A glutamate at the end of a helix sits amid the site studied here, on a Ner winged helix-turn-helix DNA-binding domain-containing protein. The binder is a nanobody, numbered sequentially along its chain rather than by an antibody scheme. All structures and effects on binding are computed, not measured, and may be mistaken.

Target: MDRANCPGWTVTEIKAALESEGWSCRQLSFSRGYASNAVQTALHRPYPLVEKIIAEVIGVSAFEIWPERYGKDGKPNRKAGRRSNKRSV

Starting nanobody: EVQLVESGGGLVQTGDSLRLSCAASGSISSINSMAWFRQAPGKQRELVARVNSGGNIYYADFAKVRFTISRDTAKQTVYLQMSSLRPEDTAVYYCAVRESRTLYWGQGTQVTVSS

The predicted pose of the binder on its target:
Amino acid sequence: MDRANCPGWTVTEIKAALESEGWSCRQLSFSRGYASNAVQTALHRPYPLVEKIIAEVIGVSAFEIWPERYGKDGKPNRKAGRRSNKRSV
Amino acid sequence: EVQLVESGGGLVQTGDSLRLSCAASGSISSINSMAWFRQAPGKQRELVARVNSGGNIYYADFAKVRFTISRDTAKQTVYLQMSSLRPEDTAVYYCAVRESRTLYWGQGTQVTVSS
């Protein structure tokens, strides 16, 4: 199978991978100094800083987990969540 | 597909040692982590220990002192050395291997520790 055609990960797949690394969503959030729901939030909405943490723990890129949340430059998409307006002036 | 072959379980006495082995075979391009879980009767499955591709190791609190996980990368094999066994360590021990998003499970091996 060509990796370029793989869909992003499901919430279930991400949680199972975290569990296999020894983490619950709450425990990982606290271990990195975030509110208890930070990892859970990142599973459902764009949250680039926490997505990077999850990807590091799982051992794959955040783009591989959430291809829809990232652009071709590897940076978070404005369409995938929190919007940032470009300054036109 | 990946197959996991576990061995080393059995019936032992309190204070004894056992070494569990799990060999991964089949089409694996890259292993992210290898782990041991256990499940005692009437309890939920729990992580015992995990080693990832970078060699980083995690132990559950109950395992930190008495158990040692190790890996032979060339053989794609993970070991669990269990020492000073207690009756509360009685459980089915499962090997788990993760490749990317896929988590593979062995059939389990019974460890029974008599008082």

That glutamate is the target's Glu21. At the start it forms salt bridges with the nanobody's Arg50 (CDR2) and Arg98 (CDR3) and a hydrogen bond with Ser33 (CDR1). Further along CDR3, Ser100 reaches the target's Glu64 and Arg101 the target's Glu13, while framework Phe37 rests against the target's Ser20.

Each mutant is compared with the parent, the best design up to that point. Target residues are marked as such, and all others belong to the nanobody.

## Mutant 1: S30I

S30I, in CDR1, comes out about level with the parent in the prediction. Neither the small, polar serine nor the hydrophobic isoleucine keeps a steady contact with the target, so there seems little to gain or lose in this pose. Ser30 stays.

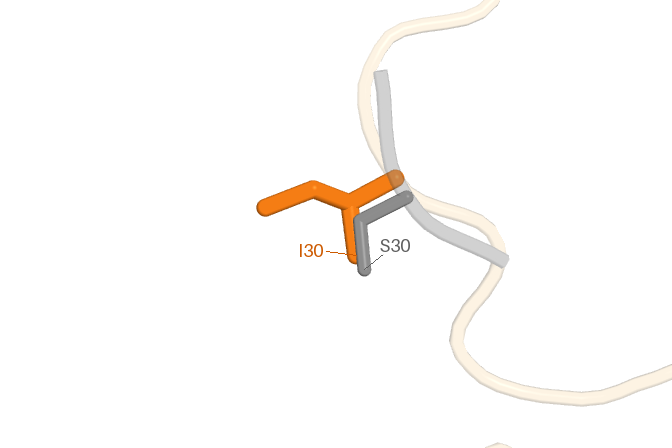
S30I with no target residue near enough to draw, in the close-up colours of gray for the old side chain, orange for the new and blue for the target. These views use one predicted model apiece and draw its polar contacts as dashes; the text follows the consensus of the predictions, so the two can differ.

## Mutant 2: N52D/R98P

N52D in CDR2 with R98P in CDR3 comes out far behind in the prediction, and the mutant cannot be placed reliably on the target. The parent's Arg98 pairs with the target's Glu21, hydrogen-bonds to target Ser20 and the backbone of target Ile58, and packs against target Ala17 and Ile58. Proline offers no such reach or charge. Asn52 only grazes the target's Glu21, but aspartate would bring a like charge beside it. Either edit could be responsible.

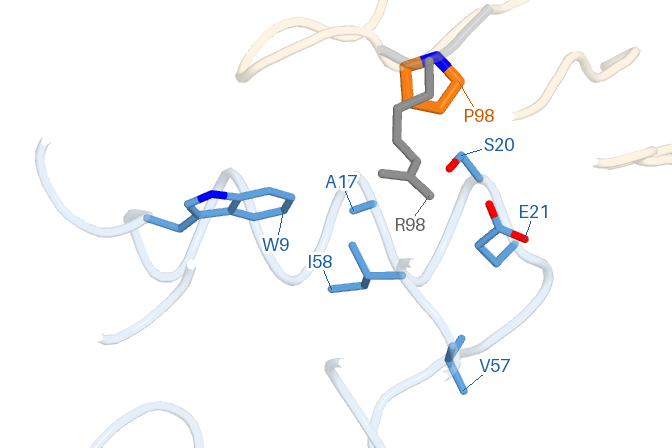
R98P overlaid on the parent's pose, near target Ala17, Ser20, Glu21 and Ile58.

## Mutant 3: N32D/S100I

With N32D in CDR1 and S100I in CDR3, the design falls far behind in the prediction. Its pose is uncertain. Isoleucine cannot reproduce the hydrogen bond from Ser100 to the target's Glu64, and aspartate puts a charge where Asn32 brushes the nonpolar target stretch of Ile58, Gly59 and Val60. Both are plausible costs, and they cannot be separated here.

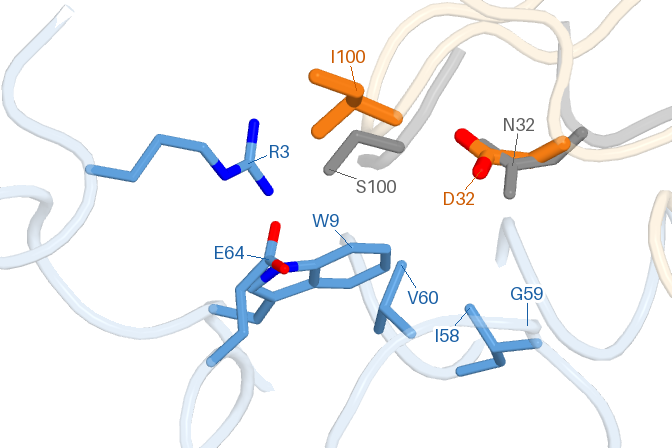
N32D/S100I with target Ile58, Gly59, Val60 and Glu64.

## Mutant 4: N52M/R101K

The prediction puts N52M/R101K far behind the parent, with no dependable binding mode. In the parent, Arg101 forms a salt bridge with the target's Glu13, lies against target Trp9 and hydrogen-bonds to the backbone of target Pro7 and Gly8. Lysine keeps the charge but lacks the flat guanidinium group that can serve several partners at once. Methionine, replacing an amide at the edge of the target's Glu21, may also contribute.

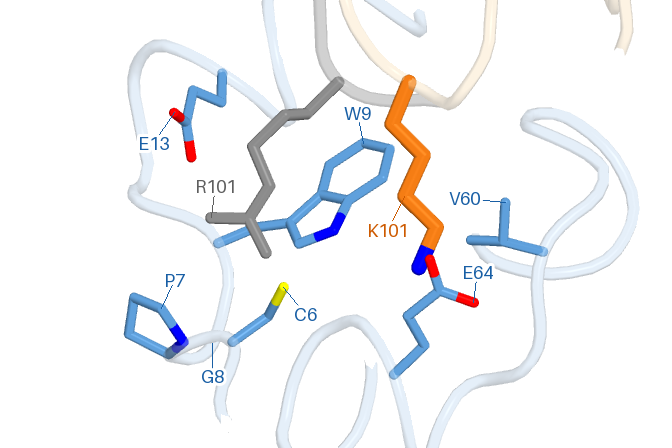
R101K overlaid on the parent's pose, near target Pro7, Gly8, Trp9 and Glu13.

## Mutant 5: N32G/S100R

N32G/S100R comes out far ahead in the prediction. Where Ser100 offered a hydrogen bond, Arg100 packs against the target's Glu64 and forms a salt bridge with it. Gly32 leaves the target's Ile58 to Val60 stretch and only skims target Glu21.

The pose shifts as well. Ser33 now hydrogen-bonds to the side chain and backbone of the target's Ser20, and holds target Glu21 through its own backbone instead of its hydroxyl. Arg50 loses its salt bridge, and Tyr58 comes away from the target's Gly22. The new charge pair may help, and glycine may let CDR1 settle differently, but neither edit is tested alone. Both pass into the new parent.

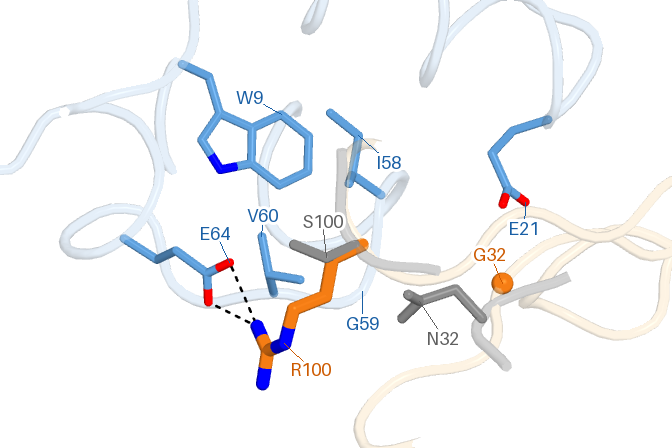
N32G/S100R with target Glu21, Ile58, Gly59, Val60 and Glu64.

## Mutant 6: S33N

S33N leaves the design far behind its new parent in the prediction, without a trustworthy pose. Ser33 sits close against the target's Ser20, hydrogen-bonding to its side chain and backbone. Asparagine is polar too, but its longer amide probably cannot meet the same geometry.

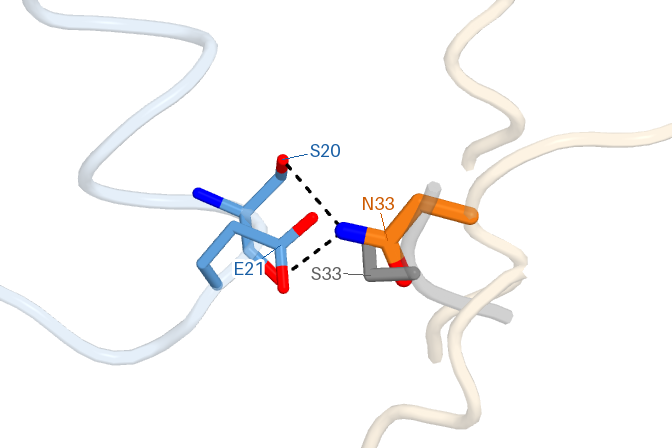
S33N beside target Ser20 and Glu21.

## Mutant 7: S33N/R101N

Combining S33N with R101N also lands far behind in the prediction. No clear pose emerges. Asparagine at 101 is neutral and short, so it cannot replace the salt bridge to the target's Glu13. However, S33N already causes a large predicted loss by itself, which leaves the cost of R101N unknown.

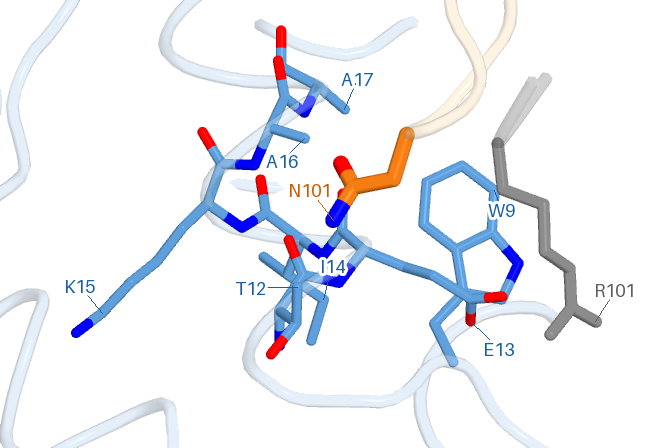
R101N overlaid on the parent's pose, near target Trp9, Glu13, Ala16 and Ala17.

## Mutant 8: R50Y

In the prediction, R50Y comes out far behind, and its placement is unresolved. Arg50 makes only glancing contact with the target's Ser20, Glu21 and Gly22 in this parent, so lost contacts do not readily explain the size of the drop. Removing a positive charge near the target's Glu21 is one possible cause.

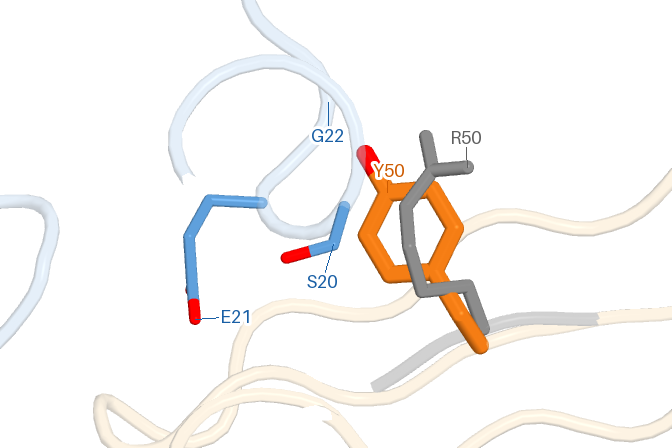
R50Y overlaid on the parent's pose, near target Ser20, Glu21 and Gly22.

## Mutant 9: G32R/R50A

G32R/R50A ends up far behind the parent in the prediction. Arg32 merely brushes the target's Glu21, Ile58 and Gly59, and Ala50 is similarly loose beside target Glu19, Ser20 and Gly22.

The nanobody moves, bringing Phe37 against target Glu19, Tyr58 against target Gly22 and Leu103 against target Ala16. In exchange, the hydrogen bonds to target Glu21 from Asn52 and the Ser33 backbone disappear, as does the packing of Arg100 on target Glu64. The new packing apparently fails to compensate, though neither edit can be singled out.

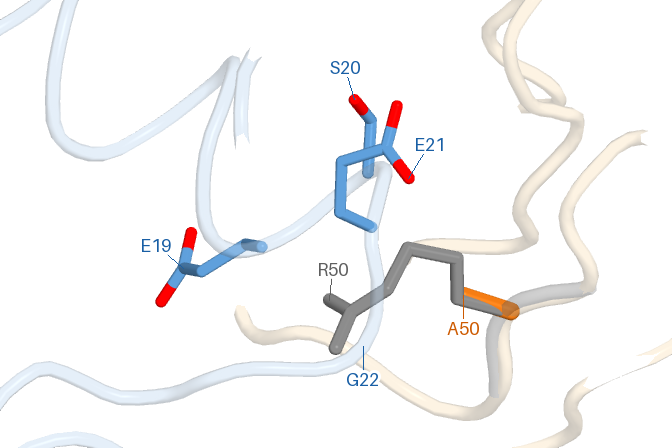
R50A with the parent overlaid on the new pose, near target Glu19, Ser20, Glu21 and Gly22.

## Mutant 10: R98K

The prediction places R98K far behind and yields no reliable complex. Arg98 links the target's Ser20 and Glu21 on one helix to the backbone of target Ile58 on another. Lysine could still form a salt bridge, but its shorter side chain and single amino group probably cannot span these partners. Charge alone seems insufficient.

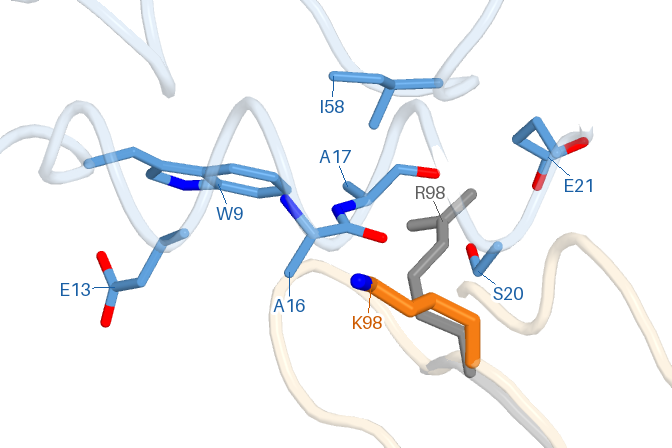
R98K overlaid on the parent's pose, near target Ala17, Ser20, Glu21 and Ile58.

## Mutant 11: S30Y/N52Y

S30Y/N52Y comes out far behind in the prediction, its pose undetermined. In this parent, Ser30 hydrogen-bonds to the backbone of the target's Gly59, while Asn52 packs against target Glu21 and bonds to its backbone. A bulky ring could disrupt either close approach, and the pair does not reveal which matters more.

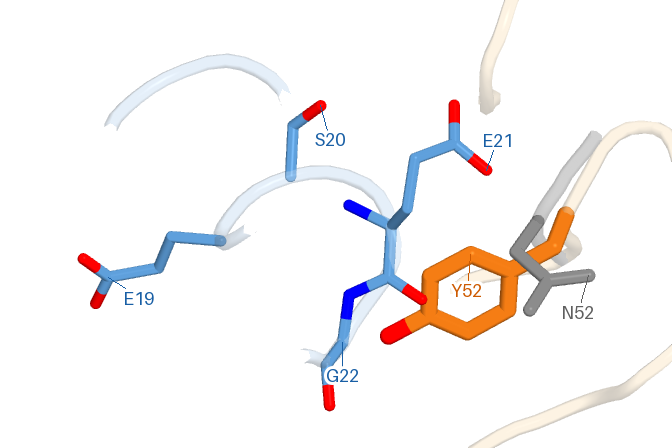
N52Y overlaid on the parent's pose, near target Glu19, Ser20, Glu21 and Gly22.

## Mutant 12: S33D

S33D drops far behind in the prediction, with no convincing fit to the target. Aspartate lacks the hydroxyl that Ser33 presents to the target's Ser20 and adds negative charge beside target Glu21. Since neutral asparagine also fares badly, size or hydrogen-bond geometry is the likelier shared problem.

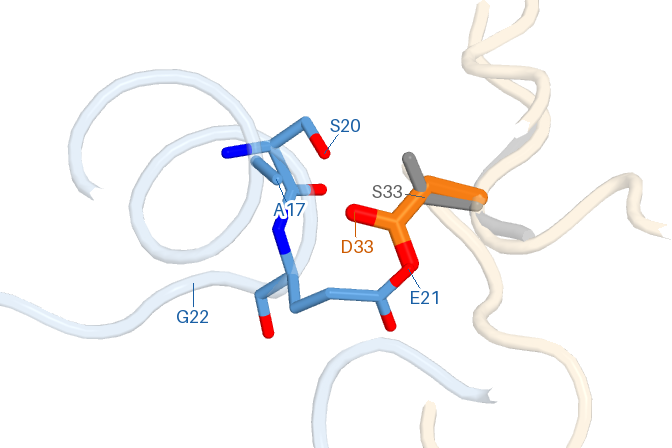
S33D overlaid on the parent's pose, near target Ala17, Ser20, Glu21 and Gly22.

## Mutant 13: R98M

With R98M, the design comes out far behind in the prediction. Its placement is again uncertain. Methionine might mimic the way arginine's stem packs on the target's Ala17, but it can neither pair with target Glu21 nor donate hydrogen bonds. A long nonpolar chain does not appear to be enough.

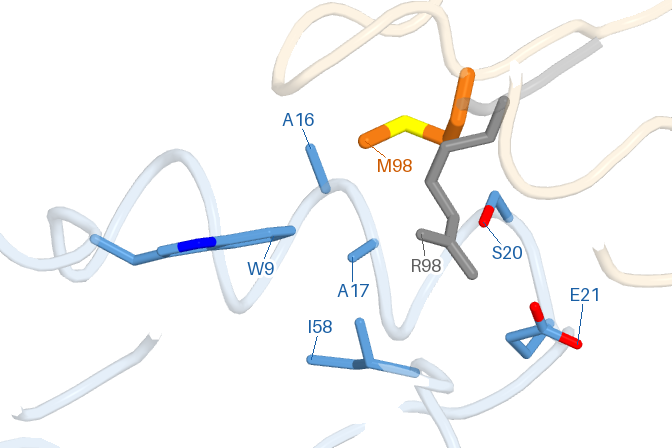
R98M among target Ala17, Ser20, Glu21 and Ile58.

## Mutant 14: R98H

R98H trails far behind the parent in the prediction and has no settled pose. Histidine can donate hydrogen bonds, but it is short and mostly neutral, a poor match for reaching both target Glu21 and the backbone of target Ile58. Together, the replacements at 98 suggest a need for arginine's length, charge and donors at once.

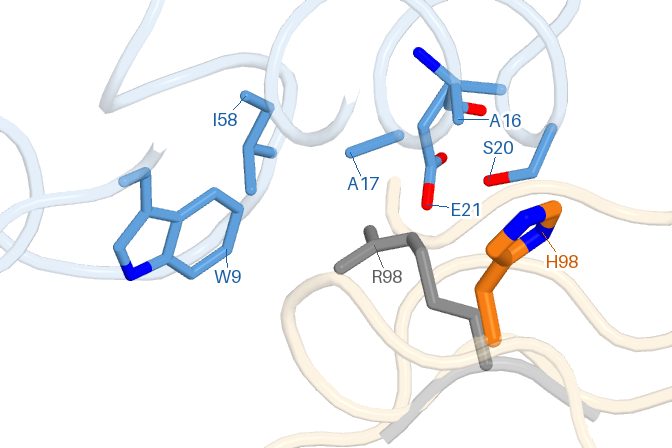
R98H overlaid on the parent's pose, near target Ala17, Ser20, Glu21 and Ile58.

## Mutant 15: R101F

The prediction has R101F far behind, with no credible placement. Phenylalanine could in principle lie against the target's Trp9, as Arg101 does. It offers nothing to the charge of target Glu13 or the carbonyls of target Pro7 and Gly8, so those polar contacts probably matter. This is the clearest evidence for Arg101, since the edit is made alone.

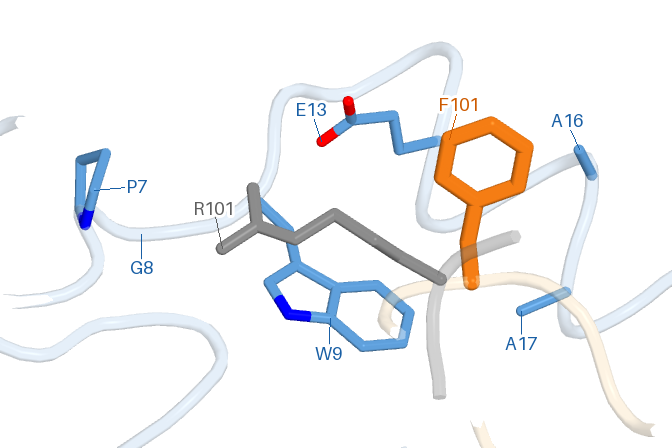
R101F near target Pro7, Gly8, Trp9 and Glu13.

## Mutant 16: S30I

Made on the parent carrying Gly32 and Arg100, S30I comes out ahead in the prediction. Ser30's hydrogen bond to the backbone of target Gly59 gives way to Ile30 packing against target Val60, a natural pairing of branched hydrophobic side chains. The same edit made no real difference in mutant 1, where position 30 had no steady partner. The intervening shift in pose probably brought one within reach. Ile30 joins the parent.

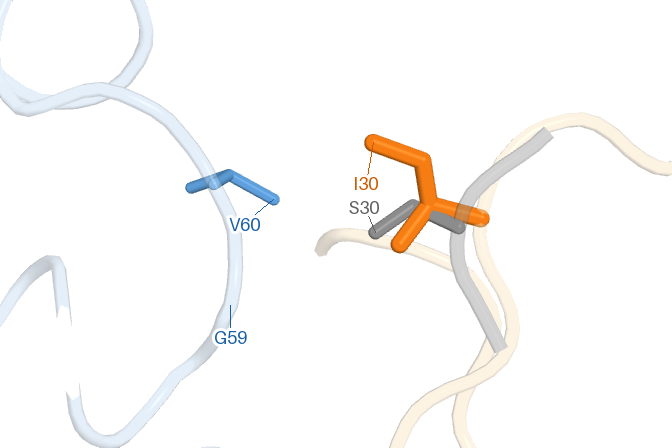
S30I beside target Gly59 and Val60.

## Mutant 17: R50S

R50S comes out far behind in the prediction, and the pose becomes unreliable. In the current parent, Arg50 packs against the target's Glu21, which serine is probably too short to do. Large tyrosine and small serine both lose heavily, suggesting that arginine's charge or flexible reach matters, though the contacts explain this only partly.

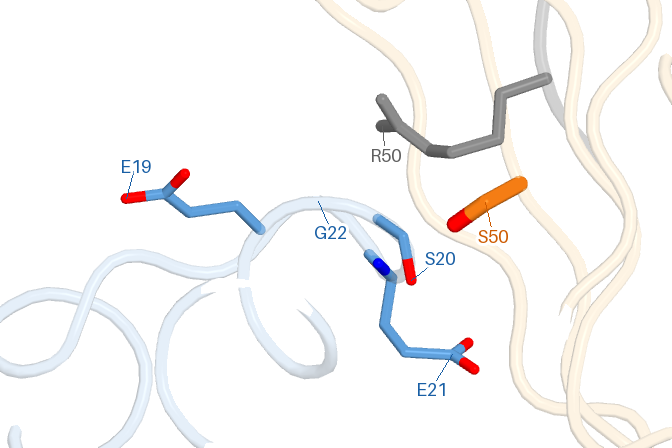
R50S near target Glu19, Ser20, Glu21 and Gly22.

## What the predictions favor

The best design is mutant 16, carrying S30I/N32G/S100R. It comes out far ahead of the start in the prediction, with moderate confidence in its interface.

Final nanobody: EVQLVESGGGLVQTGDSLRLSCAASGSISIIGSMAWFRQAPGKQRELVARVNSGGNIYYADFAKVRFTISRDTAKQTVYLQMSSLRPEDTAVYYCAVRERRTLYWGQGTQVTVSS

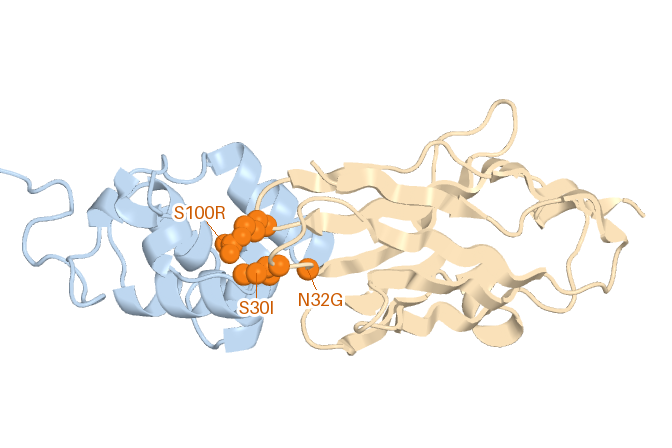
The final complex, with the target in pale blue, the nanobody in pale orange and the side chains that differ from the start as orange spheres.

The predictions favor arginines facing the target's glutamates. Arg98 pairs with target Glu21 while tying target Ser20 to the backbone of target Ile58. Arg101 pairs with target Glu13 and engages the target's Pro7 to Trp9 loop. Arg100 pairs with target Glu64, although it lies near the like charge of target Arg3 and its predicted benefit is seen only together with Gly32.

Around the target's Ser20 and Glu21, the preference is for compact polar side chains, most clearly Ser33. Asn52 and Ser53 also hydrogen-bond to target Glu21 in the final model, though neither is tested alone, and Arg50 is worth keeping alongside them. At the edge, hydrophobic Ile30 helps once the pose lets it meet target Val60.

The changes to avoid, by these predictions, are enlarging Ser33, giving up Arg50 or Arg101, and replacing Arg98, even with lysine. This target appears to want side chains whose reach and hydrogen-bond geometry match its site, as well as their charge.